# Nanobody substitutions against phosphoglycerate mutase

Target, phosphoglycerate mutase: MAAYKLVLIRHGESAWNLENRFSGWYDADLSPAGHEEAKHSGQVLRDAGYEFDICFTSVLKRAIRTLWTVLDAIDQMWLLVVRTWRLNERHYGGLTGLNKAETAAKHGEAQDRRYADLTEDQLPSCESLKDTIARALPFWNEEIVPQIKEGKRVLIAAHGNSLRGIINHLEGLSEEAIMELNLPTGIPIVYELSRETHAVPGR

Starting nanobody (VHH): QWQLVESGGGLVQAGGSLRLSCTASGFASNPFGMGWYRQTAGNEREWVAFINFGGRTHYADSVKGRFTISRDNAKNTVYLQMNSLKPEDTAVYYCAARGWIYGDESWGQGTPVTVSS

The predicted pose of the binder on its target:
Amino acid sequence: MAAYKLVLIRHGESAWNLENRFSGWYDADLSPAGHEEAKHSGQVLRDAGYEFDICFTSVLKRAIRTLWTVLDAIDQMWLLVVRTWRLNERHYGGLTGLNKAETAAKHGEAQDRRYADLTEDQLPSCESLKDTIARALPFWNEEIVPQIKEGKRVLIAAHGNSLRGIINHLEGLSEEAIMELNLPTGIPIVYELSRETHAVPGR
Amino acid sequence: QWQLVESGGGLVQAGGSLRLSCTASGFASNPFGMGWYRQTAGNEREWVAFINFGGRTHYADSVKGRFTISRDNAKNTVYLQMNSLKPEDTAVYYCAARGWIYGDESWGQGTPVTVSS
């Protein structure tokens, strides 16, 4: 089995993804296709022999159900699952529930891709992508990385925008590239790092 | 933090090539990723290229097709092959290494590259 430390999964298609609506913190469930995506993700991981030691996810049901479905497929339903709002999708505030195409016609096509500089008049109570990343990365540093450094195999099931900061760090992308990152639903992203192989300090 | 040693910089005519290398040494674990940045006088460092431990690469638009980053994990060394060099590529090139922690990067001292017209 290849040495791996981390697998990331964006949740399967939700009912509001299917309707092309801003979901954010609205607790939309998986669509039927989203359930099948999650099952397929789990089957791919099982067939490749992946096992995990700890899991992280958001507090939104579409991510949690994706994780449950993957764990069922790999026969690891017993794993510790840590749920946190810090991994929730970008909060879309007043955009929540609006159709993305109709909103682009009113306010510009890049509305859901804006990184910073949100105002209450323009995007009432909406997080920027920068805001979403700013709450996710401290949790990554303080809670997730220590598990990885202890040698644990970590599975994260979360959302497109909340995962972007972690992926940008691990892939070394520019700020422009992070805004353009396409993170498909239900496709596992695997990160590996060999275990320590060099002289240990003080040996 | 890793100690980073760059080499391979120098003077080259436009259209020429240079190969930079950077070796990470120091403590216990291999860097998850390594990359190159460049800086001209009076400007902020500009990201150039990055390669993670698994070999996945990314490039700034300004260097795509001309620069190639590669990595030898056994030696903890990253290479930047710079072809079809332009005067605009003149800069001090810095190697960077990062682990799992966001915001805690190691940097080399830089190697100057000058591309004459």
């Amino acid at each position: 089995m290849a040495a791996y430390k981390l697998v990331l999964i964006r949740h399967g298609e939700s009912a509001w993804n299917l309707e092309n609506r801003f979901s954010g913190w609205y607790d939309a469930d998986l669509s039927p296709a989203g359930h099948e995506e999650a099952k397929h993700s789990g089957q791919v991981l099982r067939d490749a022999g992946y096992e995990f030691d700890i899991c992280f996810t958001s507090v939104l049901k579409r991510a949690i159900r994706t994780l449950w479905t993957v764990l069922d497929a790999i026969d690891q339903m017993w794993l510790l699952v840590v749920r946190t709002w810090r991994l929730n999708e970008r909060h879309y505030g007043g955009l929540t529930g609006l159709n993305k195409a109709e909103t682009a016609a009113k306010h510009g096509e890049a509305q859901d891709r804006r990184y910073a500089d949100l105002t209450e008049d323009q995007l009432p109570s909406c997080e920027s992508l920068k805001d979403t990343i700013a709450r996710a990365l401290p949790f990554w540093n303080e809670e997730i990385v220590p598990q990885i450094k202890e040698g644990k195999r970590v599975l994260i099931a979360a959302h497109g925008n909340s995962l972007r900061g972690i992926i940008n760090h691990l892939e070394g992308l520019s700020e422009e590239a992070i805004m353009e990152l396409n993170l498909p639903t239900g496709i596992p992203i695997v990160y590996e790092l060999s275990r320590e192989t060099h002289a240990v300090p003080g040996r | 933090q890793w100690q980073l040693v760059e080499s391979g910089g120098g003077l080259v005519q436009a259209g020429g090539s240079l190969r930079l290398s950077c070796t990470a040494s120091g403590f216990a674990s291999n860097p998850f990723g390594m990359g190159w940045y460049r800086q001209t006088a009076g400007n902020e460092r500009e990201w150039v290229a990055f390669i993670n431990f698994g070999g996945r690469t990314h490039y700034a638009d300004s260097v795509k097709g001309r620069f190639t980053i590669s990595r030898d994990n056994a030696k903890n060394t990253v290479y930047l092959q710079m072809n079809s060099l332009k005067p605009e590529d003149t800069a001090v090139y810095y190697c960077a290494a990062r682990g799992w922690i966001y915001g805690d990067e190691s940097w080399g001292q830089g190697t100057p590259v000058t591309v004459s017209s």

The site combines helical target residues, including Leu137, Trp140, Val145 and His169 to Glu171, with strand residues such as Tyr191 and loops around Gly172 and Leu193. Each chain is numbered sequentially, without an antibody numbering scheme. All structures and effects on binding described here are computed, not measured in a laboratory. Each variant is built on the baseline, the best design so far, which is initially the starting nanobody.

1. What happens when the binder takes Asn30 to Thr in CDR1 and Phe50 to Arg in CDR2? Prediction: The modelled interface deteriorates sharply. In the baseline, Asn30 only grazes the target, while Phe50 rests against target Glu171 and Gly172. The variant cannot be placed reliably, so its contacts are unknown. Losing the aromatic packing is a plausible cause, but the two substitutions are not separated.

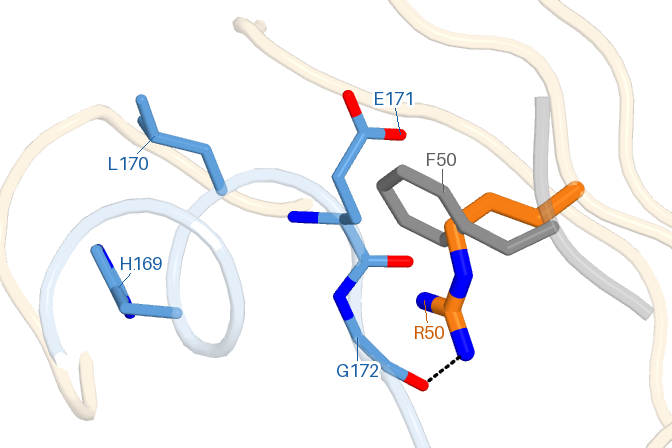
Phe50 to Arg beside target His169 to Gly172, with the old side chain in gray, the new one in orange and target residues in blue. These views use one predicted model apiece and draw its polar contacts as dashes; the text goes by what most predictions agree on, which may be fewer bonds.

2. How does His58 to Tyr, in CDR2, affect the binder? Prediction: It is predicted to bind worse. His58 hydrogen-bonds to both the backbone and side chain of target Glu171 and lies against Leu173. With tyrosine, no dependable pose emerges; its longer reach may suit this polar spot poorly.

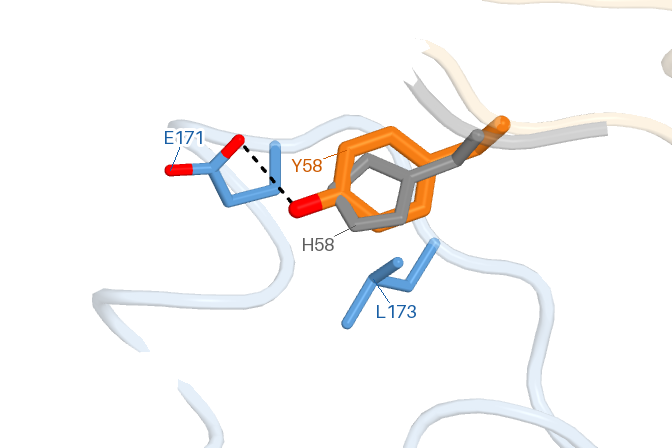
His58 to Tyr, with target Glu171 and Leu173.

3. What follows from Phe32 to Trp in CDR1 together with Tyr102 to Leu in CDR3? Prediction: The calculation strongly disfavors the pair. Binder Phe32 sits against target Leu170, Tyr191 and Leu193, while Tyr102 meets target Leu137 and His169 and hydrogen-bonds through its backbone to Asn141. Two packing patches change at once and the resulting pose is uncertain, so neither substitution can be singled out.

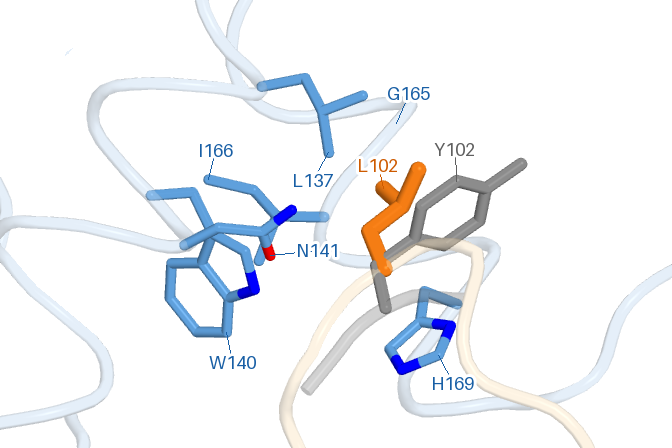
Tyr102 to Leu near target Leu137, Trp140, Asn141 and His169.

4. How does the binder fare with Asn52 to Val in CDR2 and Ile101 to Ala in CDR3? Prediction: It is expected to be a much stronger binder. Asn52 hardly reaches the target, whereas valine settles against target Glu171 and Tyr191. Ala101 keeps isoleucine's contact with target Val145, gives up the one with Asn141 and gains a backbone hydrogen bond to His169. Valine may supply better nonpolar packing, and alanine may let the loop sit closer, though their shares are unknown. Both enter the baseline.

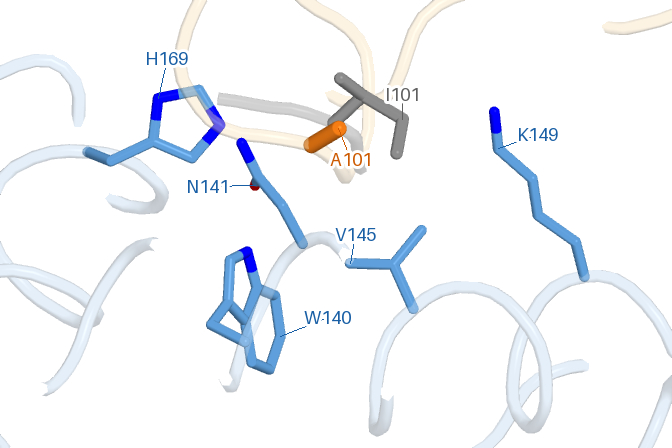
Ile101 to Ala among target Trp140, Asn141, Val145 and His169.

5. What is the effect of pairing Phe32 to Trp with Asp104 to Ser in CDR3? Prediction: The variant underperforms in silico. Tryptophan retains the packing against target Leu170 and Tyr191 and adds a hydrogen bond to the Leu170 backbone. Serine loses aspartate's glancing contact with target Lys149. The added bulk or the lost negative charge may outweigh the new bond.

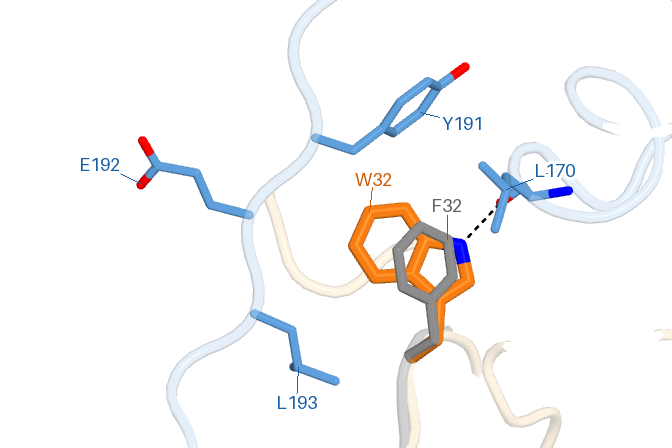
Phe32 to Trp, with target Leu170 and Tyr191 to Leu193.

6. What does Tyr102 to Ile do in the binder's CDR3? Prediction: Computed binding is essentially unchanged, and the baseline keeps tyrosine. Isoleucine preserves the contacts with target Leu137 and His169 and the backbone hydrogen bond to Asn141, and also reaches Trp140. This patch apparently accepts a hydrophobic side chain without a ring or hydroxyl.

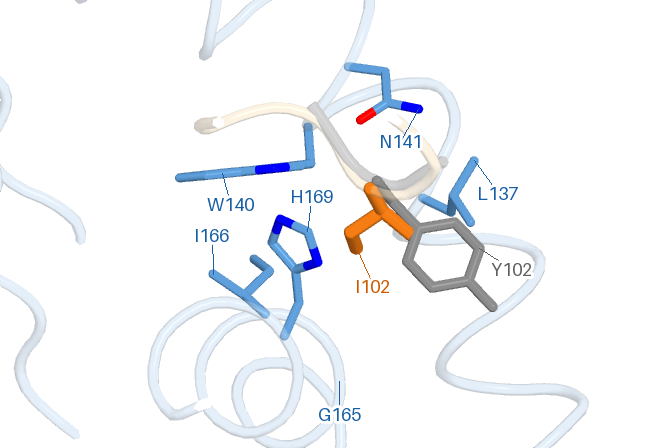
Tyr102 to Ile near target Leu137, Trp140, Asn141 and His169.

7. How do Ala101 to Gly and Asp104 to Ser, both in CDR3, change the picture? Prediction: The variant is predicted to bind far worse. Ala101 touches target Val145 and hydrogen-bonds through its backbone to His169, while Asp104 only brushes target Lys149. No trustworthy pose is found for the variant. Glycine removes the packing methyl group and may loosen the loop, although serine could also contribute.

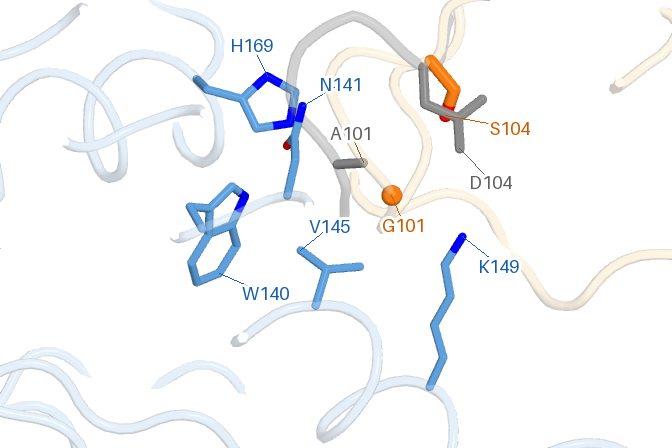
Ala101 to Gly and Asp104 to Ser, overlaid on the earlier design's pose, with target Val145, Lys149 and His169.

8. What comes of Gly26 to Ile and Ala28 to Thr in CDR1? Prediction: The modelled interface improves. Glycine has no lasting target contact, but isoleucine leans on target Thr197, which binder position 28 merely skims before and after. Elsewhere, binder Arg56 stops packing against target Glu171. The added contact at the rim may explain the gain, though neither substitution is tested alone. Both are carried forward.

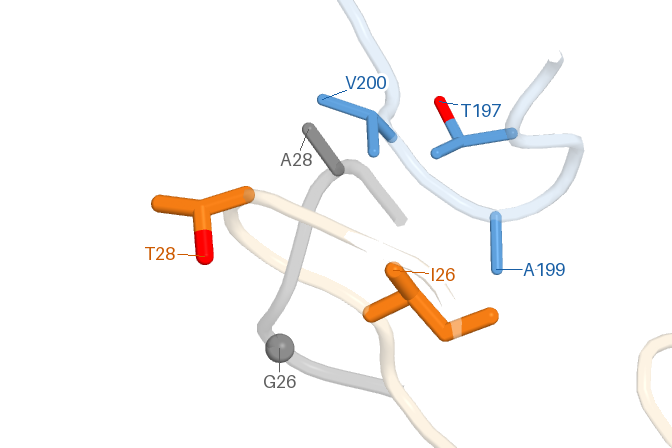
Gly26 to Ile and Ala28 to Thr, with the old binder overlaid on the new pose, near target Thr197, Ala199 and Val200.

9. What if the binder's Phe50 goes to Leu? Prediction: A much weaker binder is expected. Leucine still meets target Glu171 but no longer covers Gly172. The binder's framework Trp47 also loses its hydrogen bond to the Gly172 backbone and its contact with target Ser174. A flat ring probably fits the backbone that glycine leaves exposed, and helps hold the neighboring contacts in place.

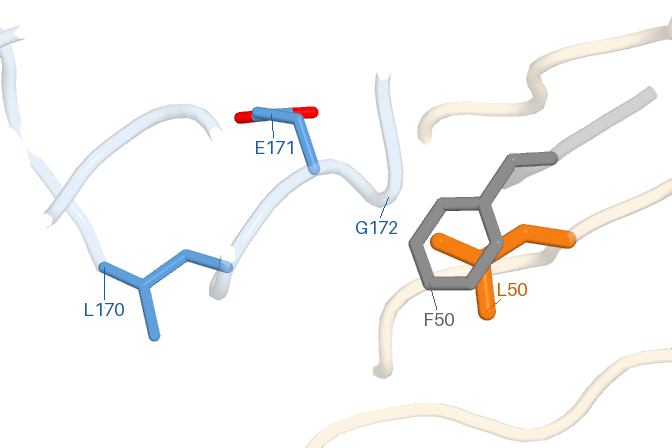
Phe50 to Leu beside target Leu170, Glu171 and Gly172.

10. How does Val52 to Lys in CDR2 combine with Arg98 to Gln in CDR3? Prediction: The combination underperforms in silico by a wide margin. In the baseline, Val52 rests on target Glu171 and Arg98 on target His169; the variant has no reliable placement. Lysine might be awkward to bury despite the nearby acid, or glutamine might cover the histidine less well.

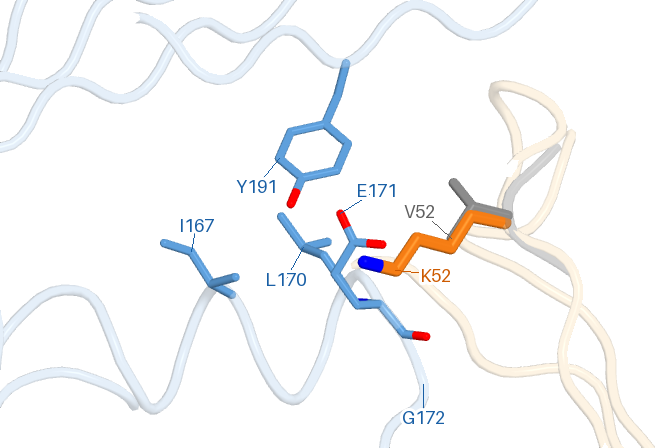
Val52 to Lys, overlaid on the earlier design's pose, near target Leu170, Glu171 and Tyr191.

11. What results from His58 to Tyr alongside Asp104 to Ser? Prediction: The modelled interface deteriorates greatly. Tyr58 still hydrogen-bonds to target Glu171 but loses Leu173, and Ser104 makes no stable contact. Binder Trp47 and Phe50 both let go of target Gly172, and Trp47 also leaves Ser174. New contacts from binder Phe32 to target Leu193 and binder Arg98 to target Leu170 do not compensate. Given variant 2, tyrosine probably bears some of the cost.

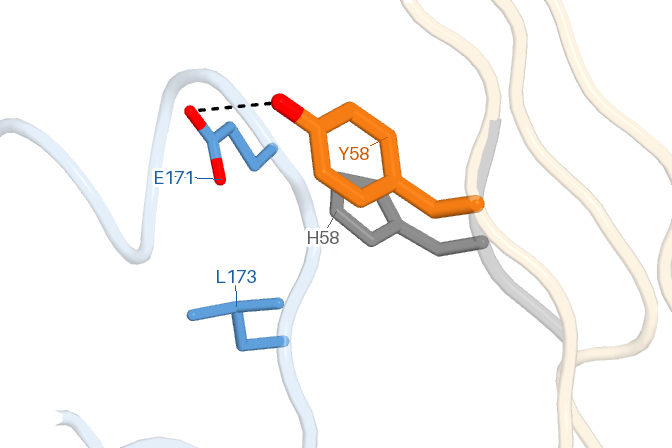
His58 to Tyr beside target Glu171 and Leu173.

12. What happens with Tyr102 to Arg and Gly103 to Arg in CDR3? Prediction: This pair is heavily disfavored by the calculation. Tyr102 lies against target Leu137 and His169, and Gly103 just reaches that histidine. The variant's pose is unresolved, but two long, charged side chains plausibly suit a partly hydrophobic patch less well than the residues they replace.

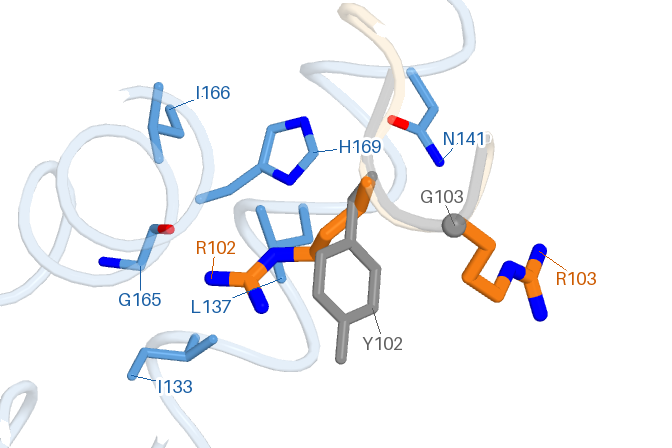
Tyr102 to Arg and Gly103 to Arg, overlaid on the earlier design's pose, near target Leu137, Asn141 and His169.

13. How does the binder respond to Thr28 to Val in CDR1 and Phe53 to Leu in CDR2? Prediction: It is predicted to bind worse. Leucine keeps phenylalanine's contact with target Leu193, but binder positions 26 and 28 both lose touch with target Thr197. Binder Trp100 trades target Tyr4 for Lys5. A loosened rim or the smaller side chain at 53 could be responsible.

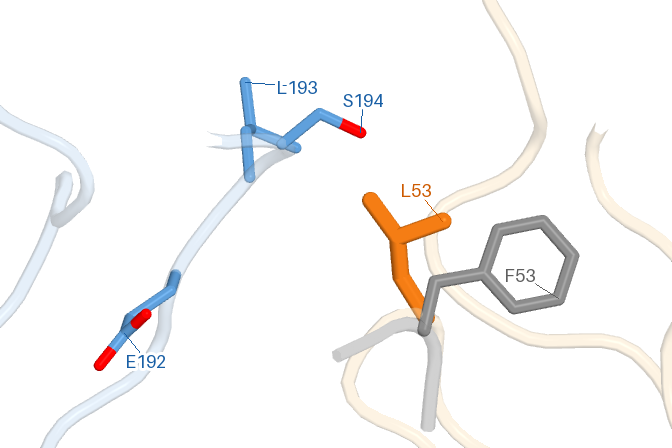
Phe53 to Leu, with target Glu192, Leu193 and Ser194.

14. What is the effect of His58 to Asn in CDR2? Prediction: The calculation disfavors it. Asparagine hydrogen-bonds to the side chain and backbone of target Glu171 and still touches Leu173, but lacks the ring's packing against Glu171. Binder Phe53 loses target Leu193, while binder Asn30 gains target Thr197. Hydrogen bonding alone seems not to replace histidine's fit.

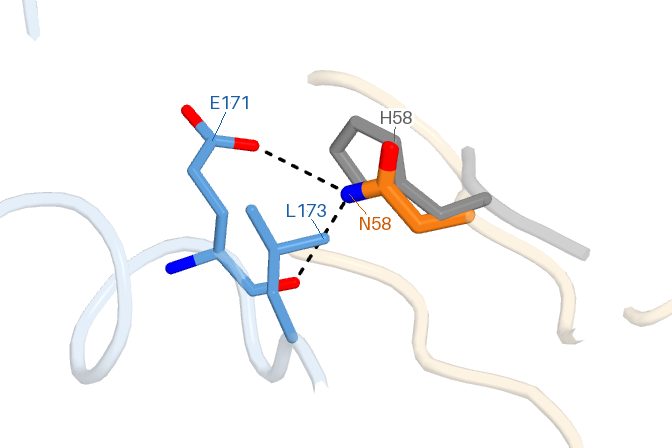
His58 to Asn, with target Glu171 and Leu173.

15. What about His58 to Arg? Prediction: The variant is expected to be a far weaker binder. Arginine forms a salt bridge with target Glu171 in place of histidine's hydrogen bond and loses Leu173. Several contacts appear elsewhere, so the contacts explain the size of the drop poorly. Shape may matter more here than complementary charge.

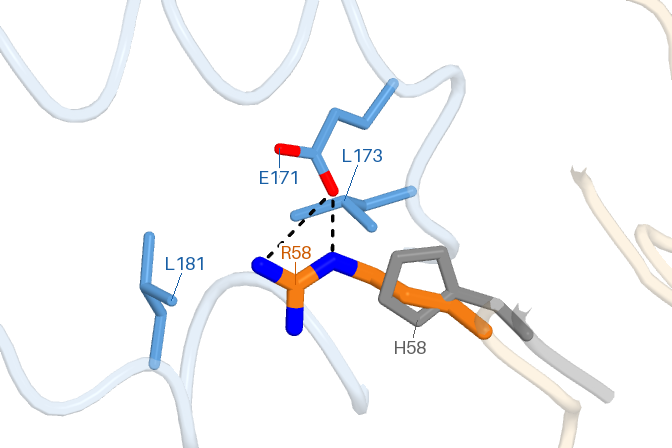
His58 to Arg near target Glu171, Leu173 and Leu181.

16. How does Phe32 to Ile, in CDR1, turn out? Prediction: It outperforms the baseline in silico and is carried forward. Isoleucine keeps the contact with target Leu170 but drops Tyr191, and binder Phe53 loses target Leu193. These losses do not explain the gain; a compact, branched side chain may simply sit more comfortably against Leu170.

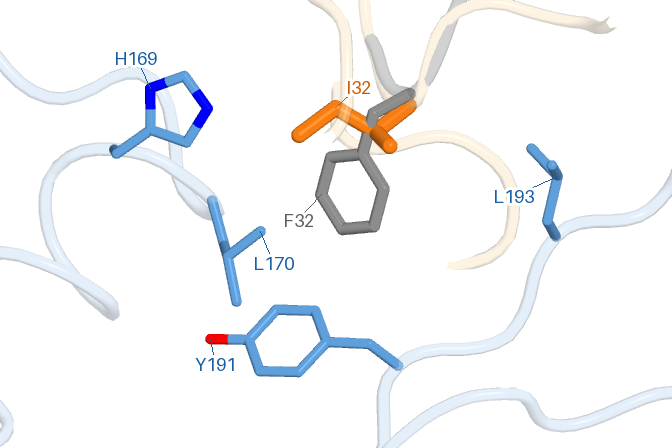
Phe32 to Ile among target His169, Leu170, Tyr191 and Leu193.

17. What follows from Ile32 to Tyr in CDR1 with Phe50 to Val in CDR2? Prediction: The modelled interface deteriorates severely. Tyrosine stays against target Leu170 and adds a hydrogen bond to its backbone, while valine keeps target Gly172 but loses Glu171. The pose shifts, with binder Arg98 leaving target His169 and binder Phe53 meeting target Glu192. Variants 9 and 16 suggest that both a smaller residue at 50 and a ring at 32 could be costly.

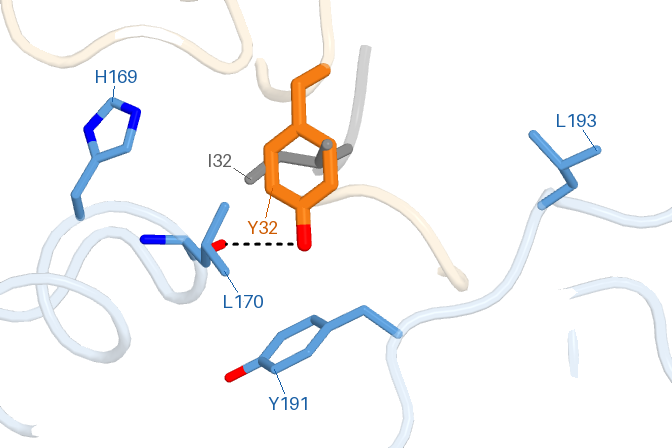
Ile32 to Tyr among target His169, Leu170, Tyr191 and Leu193.

The best design overall is variant 16, which has a confidently modelled interface and is predicted to bind far better than the start. It carries Gly26 to Ile, Ala28 to Thr, Phe32 to Ile, Asn52 to Val and Ile101 to Ala.

Final nanobody: QWQLVESGGGLVQAGGSLRLSCTASIFTSNPIGMGWYRQTAGNEREWVAFIVFGGRTHYADSVKGRFTISRDNAKNTVYLQMNSLKPEDTAVYYCAARGWAYGDESWGQGTPVTVSS

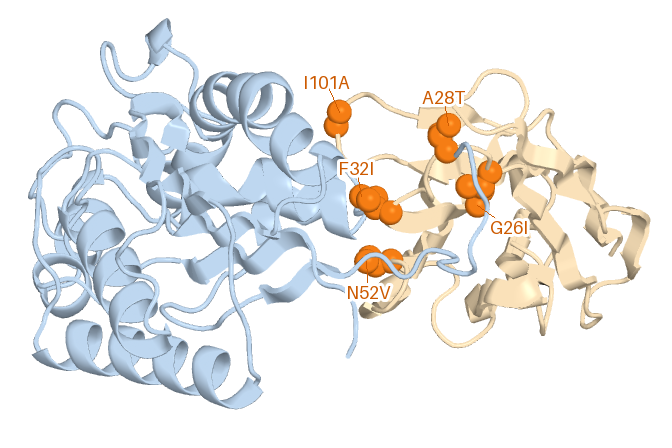
The whole final complex, with the target in pale blue, the binder in pale orange and side chains that differ from the start as orange spheres.

The predictions favor a binder that grips the target from His169 to Ser174 while CDR3 covers the adjoining hydrophobic surface. Binder Trp100 spreads across that surface, including target Trp140, Val145 and Ile148, and the CDR3 backbone hydrogen-bonds to target Trp140, Asn141 and His169. Binder Arg98 also holds His169, Trp47 bonds to the backbone of target Gly172, and Arg56 pairs with target Glu171. These roles rest on modelled contacts, since none of the four side chains is varied alone.

Single substitutions in the binder favor an aromatic Phe at 50, His at 58 for both hydrogen bonding and packing, and a compact aliphatic Ile at 32, with Tyr and Ile about equal at 102. Paired substitutions favor small nonpolar Val52 with Ala101, and Ile26 with Thr28 at the rim. The calculation argues against Leu at 50 and Tyr, Asn or Arg at 58. Less directly, it disfavors larger rings at 32, Gly at 101, and long positive side chains at 50, 52, 102 and 103. On this target, an added hydrogen bond or salt bridge is no assurance of better predicted binding, especially when nearby packing is lost.